# Mutations in a minibinder against a Shewanella GCN5-related N-acetyltransferase

Target sequence: MNDPIELCLASKPELTAIDALEQQCFAGHCYPDFFFRQALDCWANSFWIAKNSQGIVIGYLLASTSAQADTCWILSVAVADTARGQGIGGKLISQLISALPPEVNYIHLTVAPDNPAKALYSRHGFTEYGFESDYFGESEPRVVMRYVKSAPS

Starting binder, 79 residues: SAERAAELRREFEEHQARITRMSRGSEPARRLFEELAPVLRELLREVDDIREAQELLLQFAQENRRVYGGRDPVAAYAD

Backbone model:
């Protein structure tokens, strides 16, 4: 049996599930629950979730977008450990890219140099744009990656 | 109210400034950041400007990354 994946914008009924996924993926440095509640209001059009055929949230992507800025930032991507190997992170990234508002030309993110997720972003058109050996403090290096929205061919 | 929002903005900024002066990723910085979260919660209840709320949330996310060594996506790419 296929287990189809639904991509949709997050809404209030999913917040408890999103917080549970956050705890699974980022224990020790989770965003607090009120953060996601405000994200629904502040970044409604760049807060994506993935659900399985049973309606269970198995991934999310949160990016910041603003009508006054031509750049958005991927703030977090999380995929449930039981749902890995299905390309869900890539599907969420593709959804963000396809739904970018016309005024947004760039997507930025930071990632540790040894994080395998760099390959995921590279496959979706992100390139290494910058590097800081102490981005978040001593011994906290980060690569800055950038997606540049293509002009129509 | 506008007066309470201004009070909370000042408190938020003071916590941020103190964290910035600490060693990044240090235990004192983490402890002070944990105090920042409830200040933000109350400030967001008082702010009625969506752009200001967006800026506060982004600042908070950046501080989270600074004090905990940042966040990387959990691996989703074993395709």
């Amino acid at each position: 049996m296929n287990d189809p994946i639904e991509l949709c914008l997050a809404s209030k009924p999913e917040l408890t599930a999103i917080d549970a996924l956050e705890q699974q993926c980022f224990a020790g440095h989770c965003y607090p629950d009120f953060f996601f509640r405000q994200a629904l209001d502040c970044w409604a059009n760049s807060f994506w979730i993935a659900k399985n055929s049973q309606g269970i949230v198995i991934g999310y992507l949160l990016a910041s977008t603003s009508a006054q800025a031509d750049t958005c930032w991927i703030l977090s991507v999380a995929v449930a450990d039981t749902a890995r190997g299905q390309g869900i992170g890539g599907k969420l990234i593709s959804q963000l890219i396809s739904a970018l508002p016309p005024e947004v030309n760039y997507i930025h993110l930071t990632v540790a140099p040894d994080n395998p997720a760099k390959a995921l972003y590279s496959r979706h058109g992100f390139t290494e744009y910058g590097f800081e050996s102490d981005y978040f403090g001593e011994s906290e290096p980060r690569v800055v990656m950038r997606y540049v929205k293509s002009a129509p061919s | 109210s506008a007066e309470r929002a201004a009070e909370l903005r000042r408190e938020f900024e003071e916590h941020q400034a103190r964290i910035t002066r600490m060693s990044r990723g240090s235990e004192p910085a983490r402890r002070l950041f944990e105090e920042l979260a409830p200040v933000l919660r109350e400030l967001l209840r008082e702010v009625d400007d969506i752009r200001e709320a967006q800026e506060l949330l982004l600042q908070f996310a950046q501080e989270n990354r600074r004090v905990y060594g940042g966040r990387d996506p959990v691996a989703a790419y074993a395709d």

Binder helices 2 and 3 initially covered a largely hydrophobic patch formed by target Y31, P32, F34, F35, Q38, C42 and W43. The following loop reached target E22, S76 and R142, and the tail extended to target G87. All structures and effects described here were computed, and none was measured.

## L44R, N64E and A76V

Binder L44 touched target F34 and Q38, N64 met target Y31, and A76 met target V79. The mutant was predicted to lower affinity sharply and could not be placed reliably. Charges beside aromatic rings may have been costly, although no mutation was isolated.

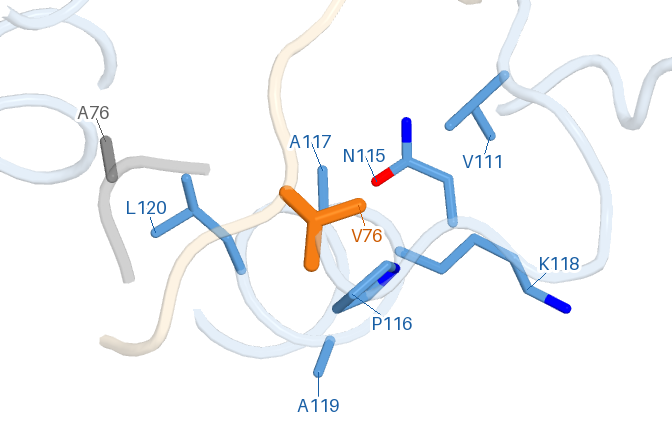
A76V is overlaid on the earlier pose near target N115, P116 and L120, with the old side chain gray, the new orange and the target blue. Only one of the repeated predictions is pictured each time, with dashes for its possible hydrogen bonds; a bond that most other predictions lack is treated as absent in the text.

## L40G

Binder L40 rested against target F34. Compared with the running best, still the starting design, computed binding fell. No dependable pose emerged; glycine probably removed hydrophobic cover and destabilized helix 2.

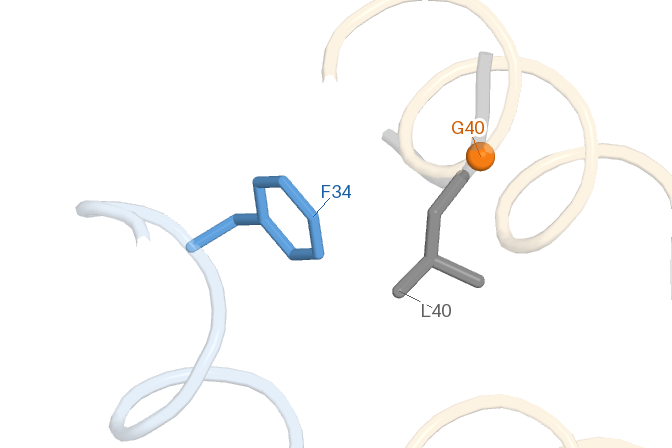
L40G is shown beside target F34.

## Y77L

Binder Y77, in helix 4, lay against target P116. The modelled grip neither tightened nor loosened, and the mutation was dropped. Leucine reached target V77 and V79, perhaps offsetting contacts lost elsewhere with target N115 and F26.

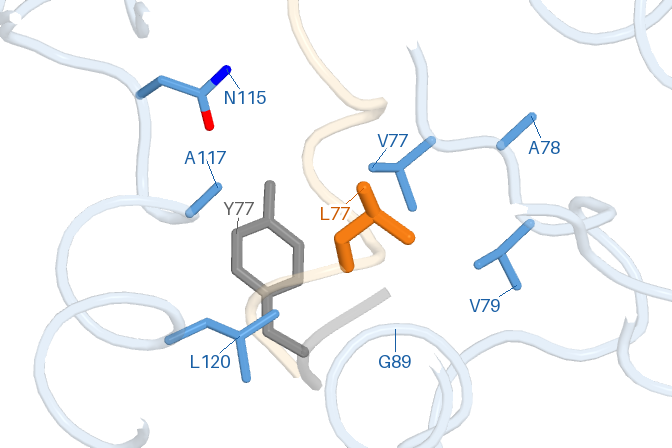
Y77L is shown with target V77, V79 and L120.

## L57R, R65V and P73K

Binder L57 sat among target F35, Q38, C42 and W43; R65 touched target F136 and hydrogen-bonded to the target L75 backbone; P73 met target V77 and Y121. The predicted effect was strongly unfavorable, with no reliable pose. Burying a charge at position 57 was one plausible cause.

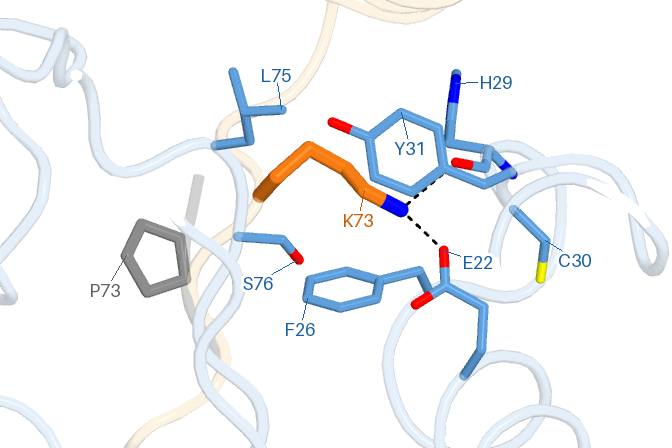
P73K is shown with target E22, F26 and S76.

## D79N

The terminal binder residue, D79, hydrogen-bonded to the backbone of target G87. The mutant was predicted to enhance affinity and became the running best. N79 formed a backbone-to-backbone hydrogen bond with target G85, while binder R65 exchanged target L75 for T110. Removing a negative charge may have helped the tail settle against this glycine-rich loop.

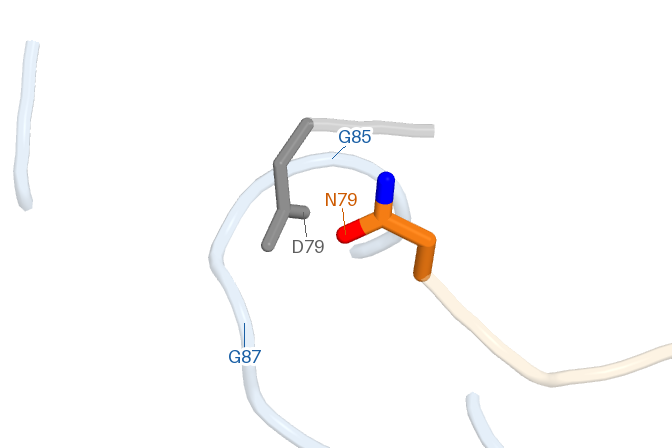
D79N is shown near target G85 and G87, with the old binder overlaid on the new pose.

## L57V

Binder L57 projected from helix 3 toward target F35, Q38, C42 and W43. Computed binding fell far below the running best, and placement became uncertain. Shorter, β-branched valine probably filled the patch poorly and suited the helix less.

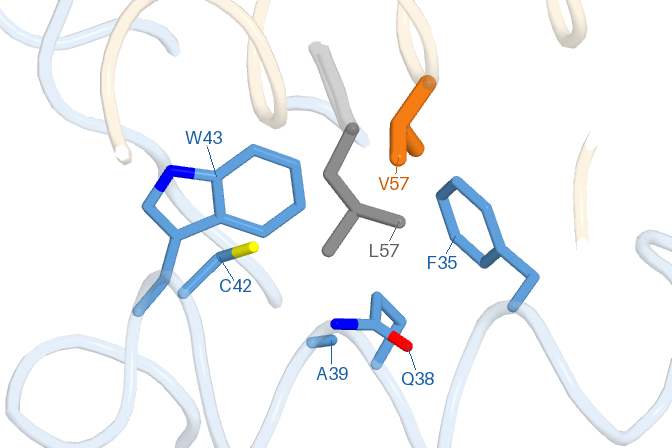
L57V is shown among target F35, Q38, C42 and W43.

## E55D, Y68F and N79P

Binder E55 touched target A67, Y68 contacted target H29, and N79 bonded to target G85. The predicted grip was about unchanged, so the running best stood. D55 only grazed target A67, F68 stayed against target H29, and P79 bonded to target G87. The tail's backbone-mediated contact apparently did not require asparagine.

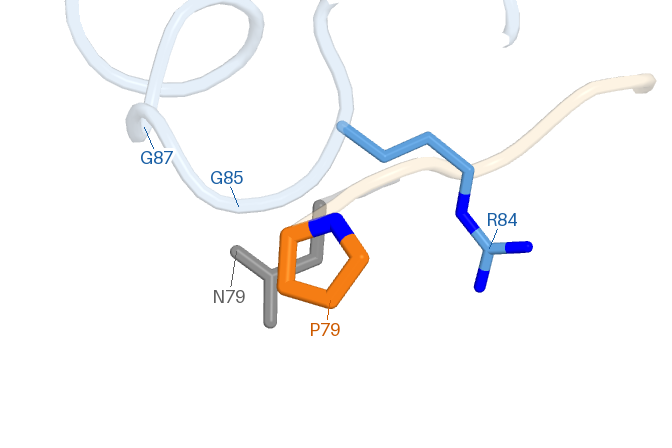
N79P is shown with target R84, G85 and G87.

## A78G

Binder A78, in helix 4, scarcely reached target L120. The computed effect on binding was neutral, and alanine was retained. Glycine merely brushed target G85, suggesting a peripheral position.

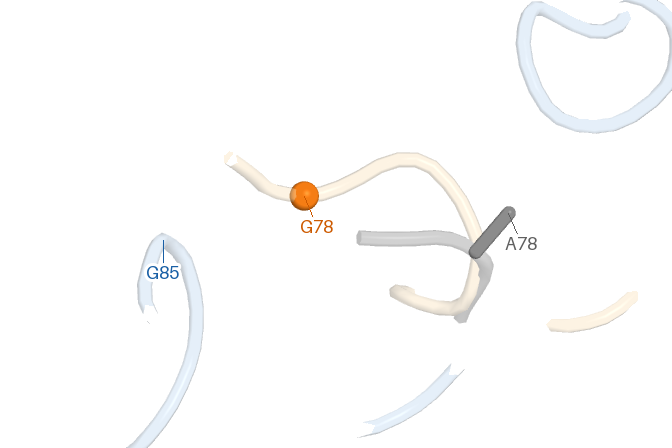
A78G is shown near target G85, with the old binder overlaid on the new pose.

## A61V and D72G

Binder A61 faced target Y31 and F35, while loop residue D72 touched target V111 and hydrogen-bonded to target A112 and N115. The pair was predicted to raise affinity and was carried forward. V61 kept both aromatic partners, G72 had no persistent contact, and binder Q54 and L58 gained packing against target W43. Valine may have filled space better, or glycine may have relaxed the loop.

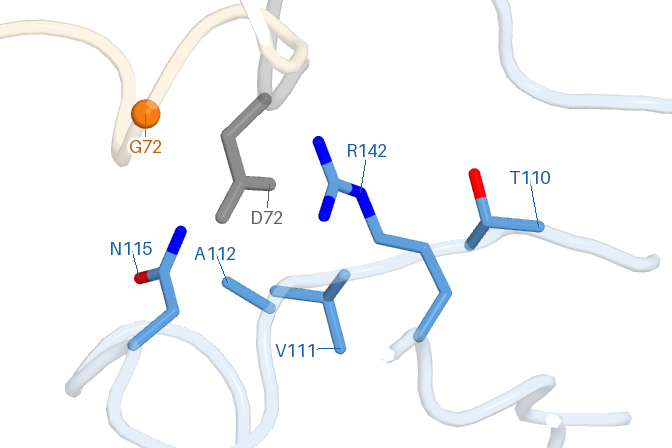
D72G is shown with target V111, A112 and N115.

## R71A and G72A

Binder R71 formed a salt bridge with target E22, lay against target F26 and Y31, and hydrogen-bonded to target S76; G72 had no stable partner. Against the running best, the computed outcome was negative. The alanines only skimmed target R142 and S76, respectively, making loss of the arginine network a likely explanation.

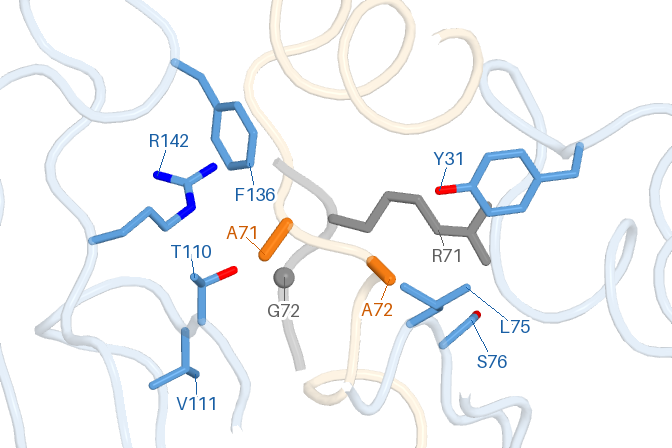
R71A and G72A are shown with target Y31, S76 and R142.

## R66H, Y68F and R71K

Binder R66 grazed target F136, Y68 touched target H29, and R71 held its network around target E22. The modelled grip loosened, and the mutant was discarded. In a shifted pose, H66 lacked a steady partner, F68 met target C30 and Y31, and K71 hardly reached target H29. Lysine kept the charge but apparently could not replace arginine's flat, hydrogen-bonding guanidinium group.

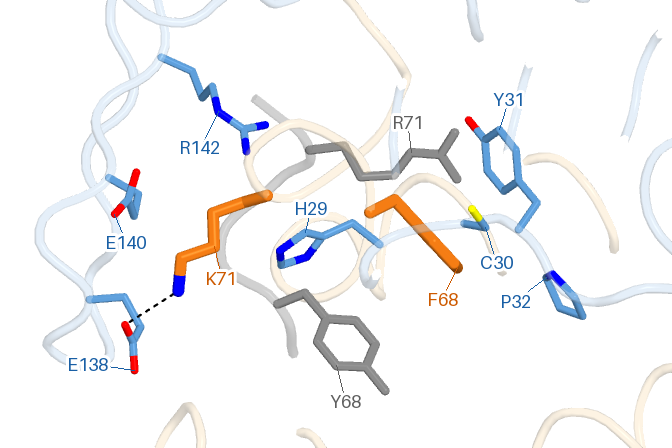
R71K and Y68F are shown near target H29, C30 and Y31, with the old binder overlaid on the new pose.

## R24G, Y68F and G70R

Binder loop residue R24 touched target E140; in helix 3, Y68 met target H29 and G70 brushed target R142. The predicted effect was favorable, and all three mutations were kept. The pose shifted: G24 lost contact, F68 lay against target C30, Y31 and P32, and R70 touched target H29. New salt bridges, from R70 to target E140 and from binder R65 to target E132, may have contributed. Y68F had also appeared in neutral and weaker mutants, so its role was unclear.

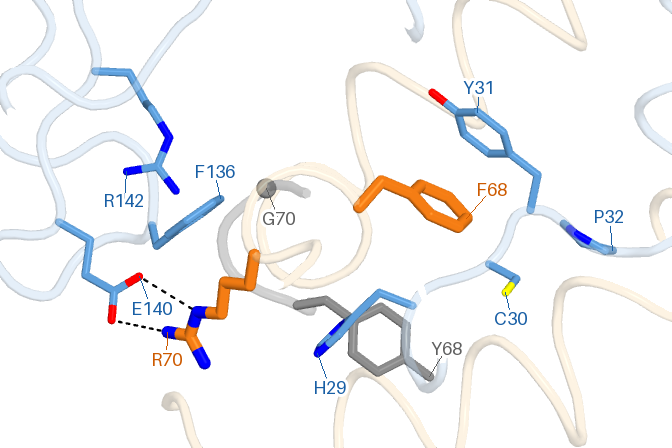
Y68F and G70R are shown near target H29, Y31 and E140, with the old binder overlaid on the new pose.

## L57F and G69I

Binder L57 contacted target F35, Q38, C42 and W43, and the G69 backbone bonded to target R142. The mutant was predicted to reduce affinity greatly. F57 kept the same neighbors and I69 bonded to target T110, but the pose moved, separating binder I50 from target D41 and C42. Added bulk at either position may have displaced helix 3.

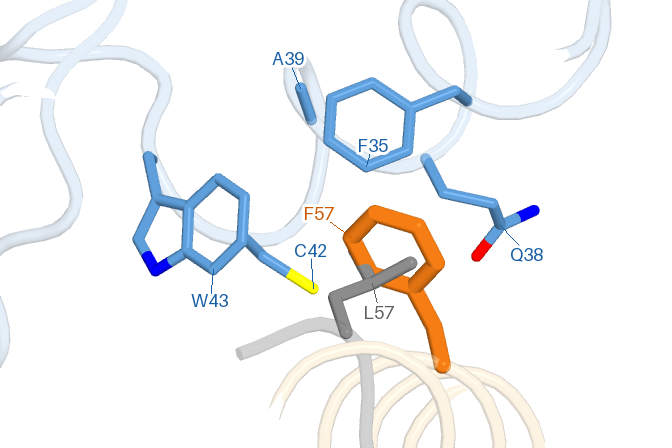
L57F is shown among target F35, Q38, C42 and W43.

## L44I and A75E

Binder L44 touched target F34 and Q38, and A75 touched target C25. Computed binding was far weaker than for the running best. The pose shifted, leaving I44 and E75 in marginal contact with target Q38 and V77, respectively, and breaking salt bridges to target D33 and E140. Either altered branching or the new charge could have disturbed the fit.

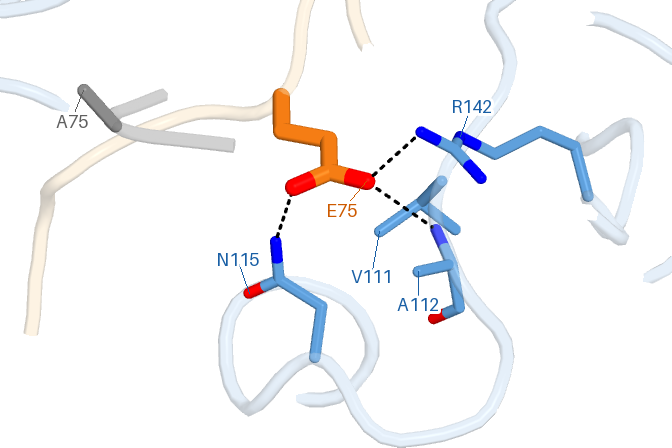
A75E is shown near target V111, N115 and R142, with the old binder overlaid on the new pose.

## A37F, R41N and R65I

Binder A37 touched target P32 and F34, R41 met target F34 and paired with target D33, and R65 paired with target E132. The predicted grip loosened greatly. In an altered pose, F37 and N41 remained on target F34 and I65 met target F136. Both salt bridges were gone, a plausible cost alongside crowding at position 37.

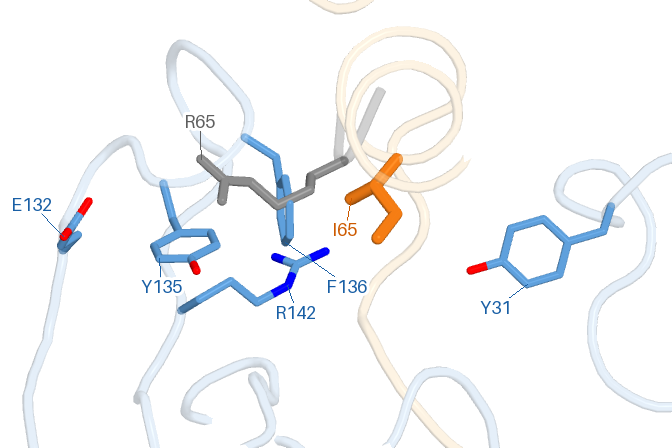
R65I is shown with target E132, Y135 and F136.

## A53I, R66H and V74A

Binder A53 scarcely reached target C42, R66 lay against target F136, and V74 had no consistent partner. The computed effect favored binding, and this mutant became the running best. I53 packed against target Q38 and C42, H66 retained target F136, and A74 met target F26. Binder F33 also gained target G28 and H29. Isoleucine plausibly extended the hydrophobic face of helix 3, although its contribution was not isolated.

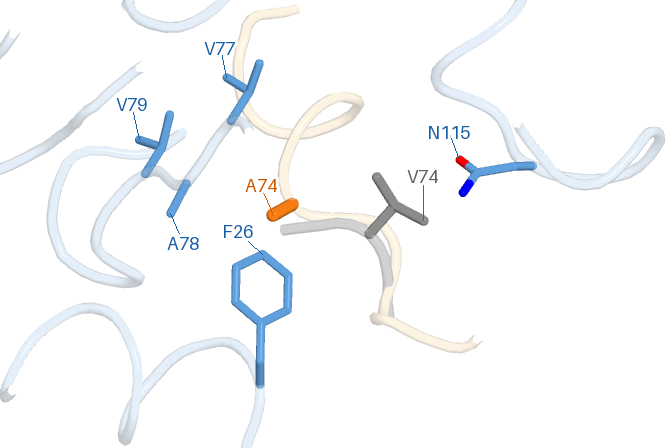
V74A is shown with target F26, V77 and V79.

## V67L

Binder V67 rested on target H29 and hydrogen-bonded to it through the backbone. The mutation was predicted to lower affinity sharply. Leucine kept the bond but lost the packing; binder F33 left target G28 and H29, and I53 left target Q38. Despite gains elsewhere, including at binder Y77, compact valine appeared to fit this loop better.

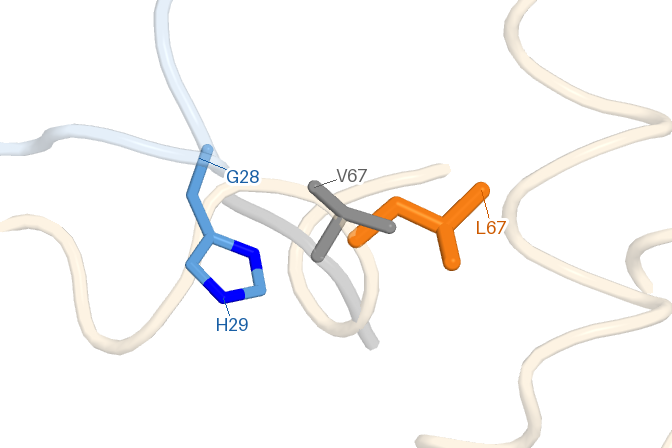
V67L is shown beside target G28 and H29.

## F60M, F68Y and R71E

Binder F60 covered target P32 and F35, F68 lay along target H29 to Y31, and R71 paired with target E22. Relative to the running best, computed binding dropped steeply. M60 kept its partners, Y68 retained only target H29, and E71 moved to target A112 as the pose shifted. Binder R70 took over the bridge to target E22, which probably repelled the new glutamate.

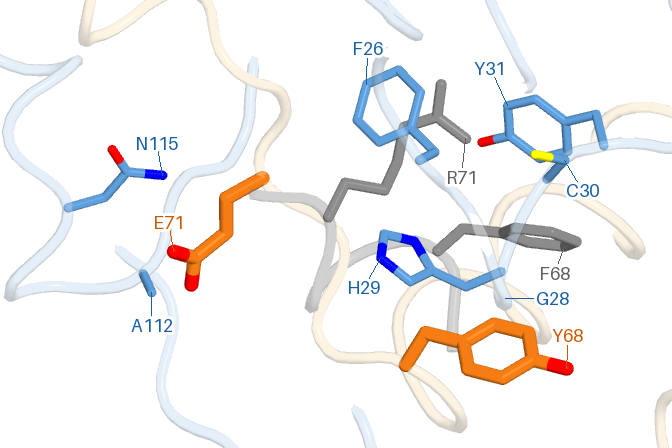
R71E and F68Y are shown with target F26, H29, Y31 and A112.

## The best design and what the target favored

The best design carried R24G, A53I, A61V, R66H, Y68F, G70R, D72G, V74A and D79N. It was predicted to bind far better than the start, with a confidently modelled interface.

Final sequence: SAERAAELRREFEEHQARITRMSGGSEPARRLFEELAPVLRELLREVDDIREIQELLLQFVQENRHVFGRRGPAAAYAN

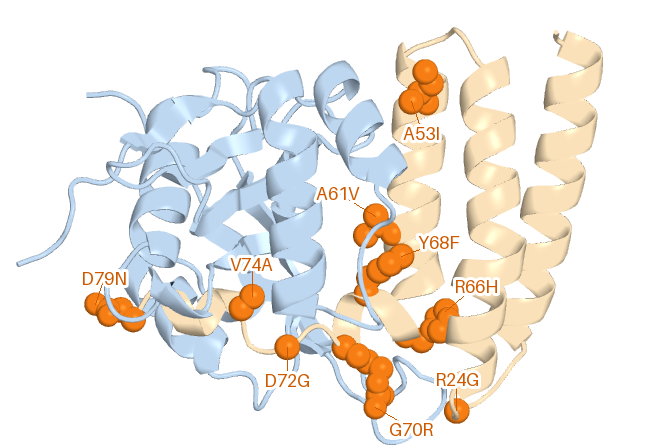
The final complex is shown with the target pale blue, the binder pale orange and side chains differing from the start as orange spheres.

The predictions favored a closely fitted hydrophobic face: binder L40 and L44 against target F34, and binder I53, L57, F60 and V61 across the patch from target Y31 to W43. Binder V67 and F68 covered the loop around target H29. Single mutations gave the clearest support for leucine at 40 and 57 and valine at 67.

Around that face, the predictions favored binder arginines opposite acidic residues: R71 with target E22, R41 with target D33, R65 with target E132 and R70 with target E140. This evidence came from combined mutations, although every mutant replacing R71 had weaker predicted binding. Binder positions 77 to 79 were more tolerant, with an uncharged side chain preferred at 79. The predictions argued against glycine at 40, leucine at 67, resizing or charging position 57, and giving up the arginine salt bridges.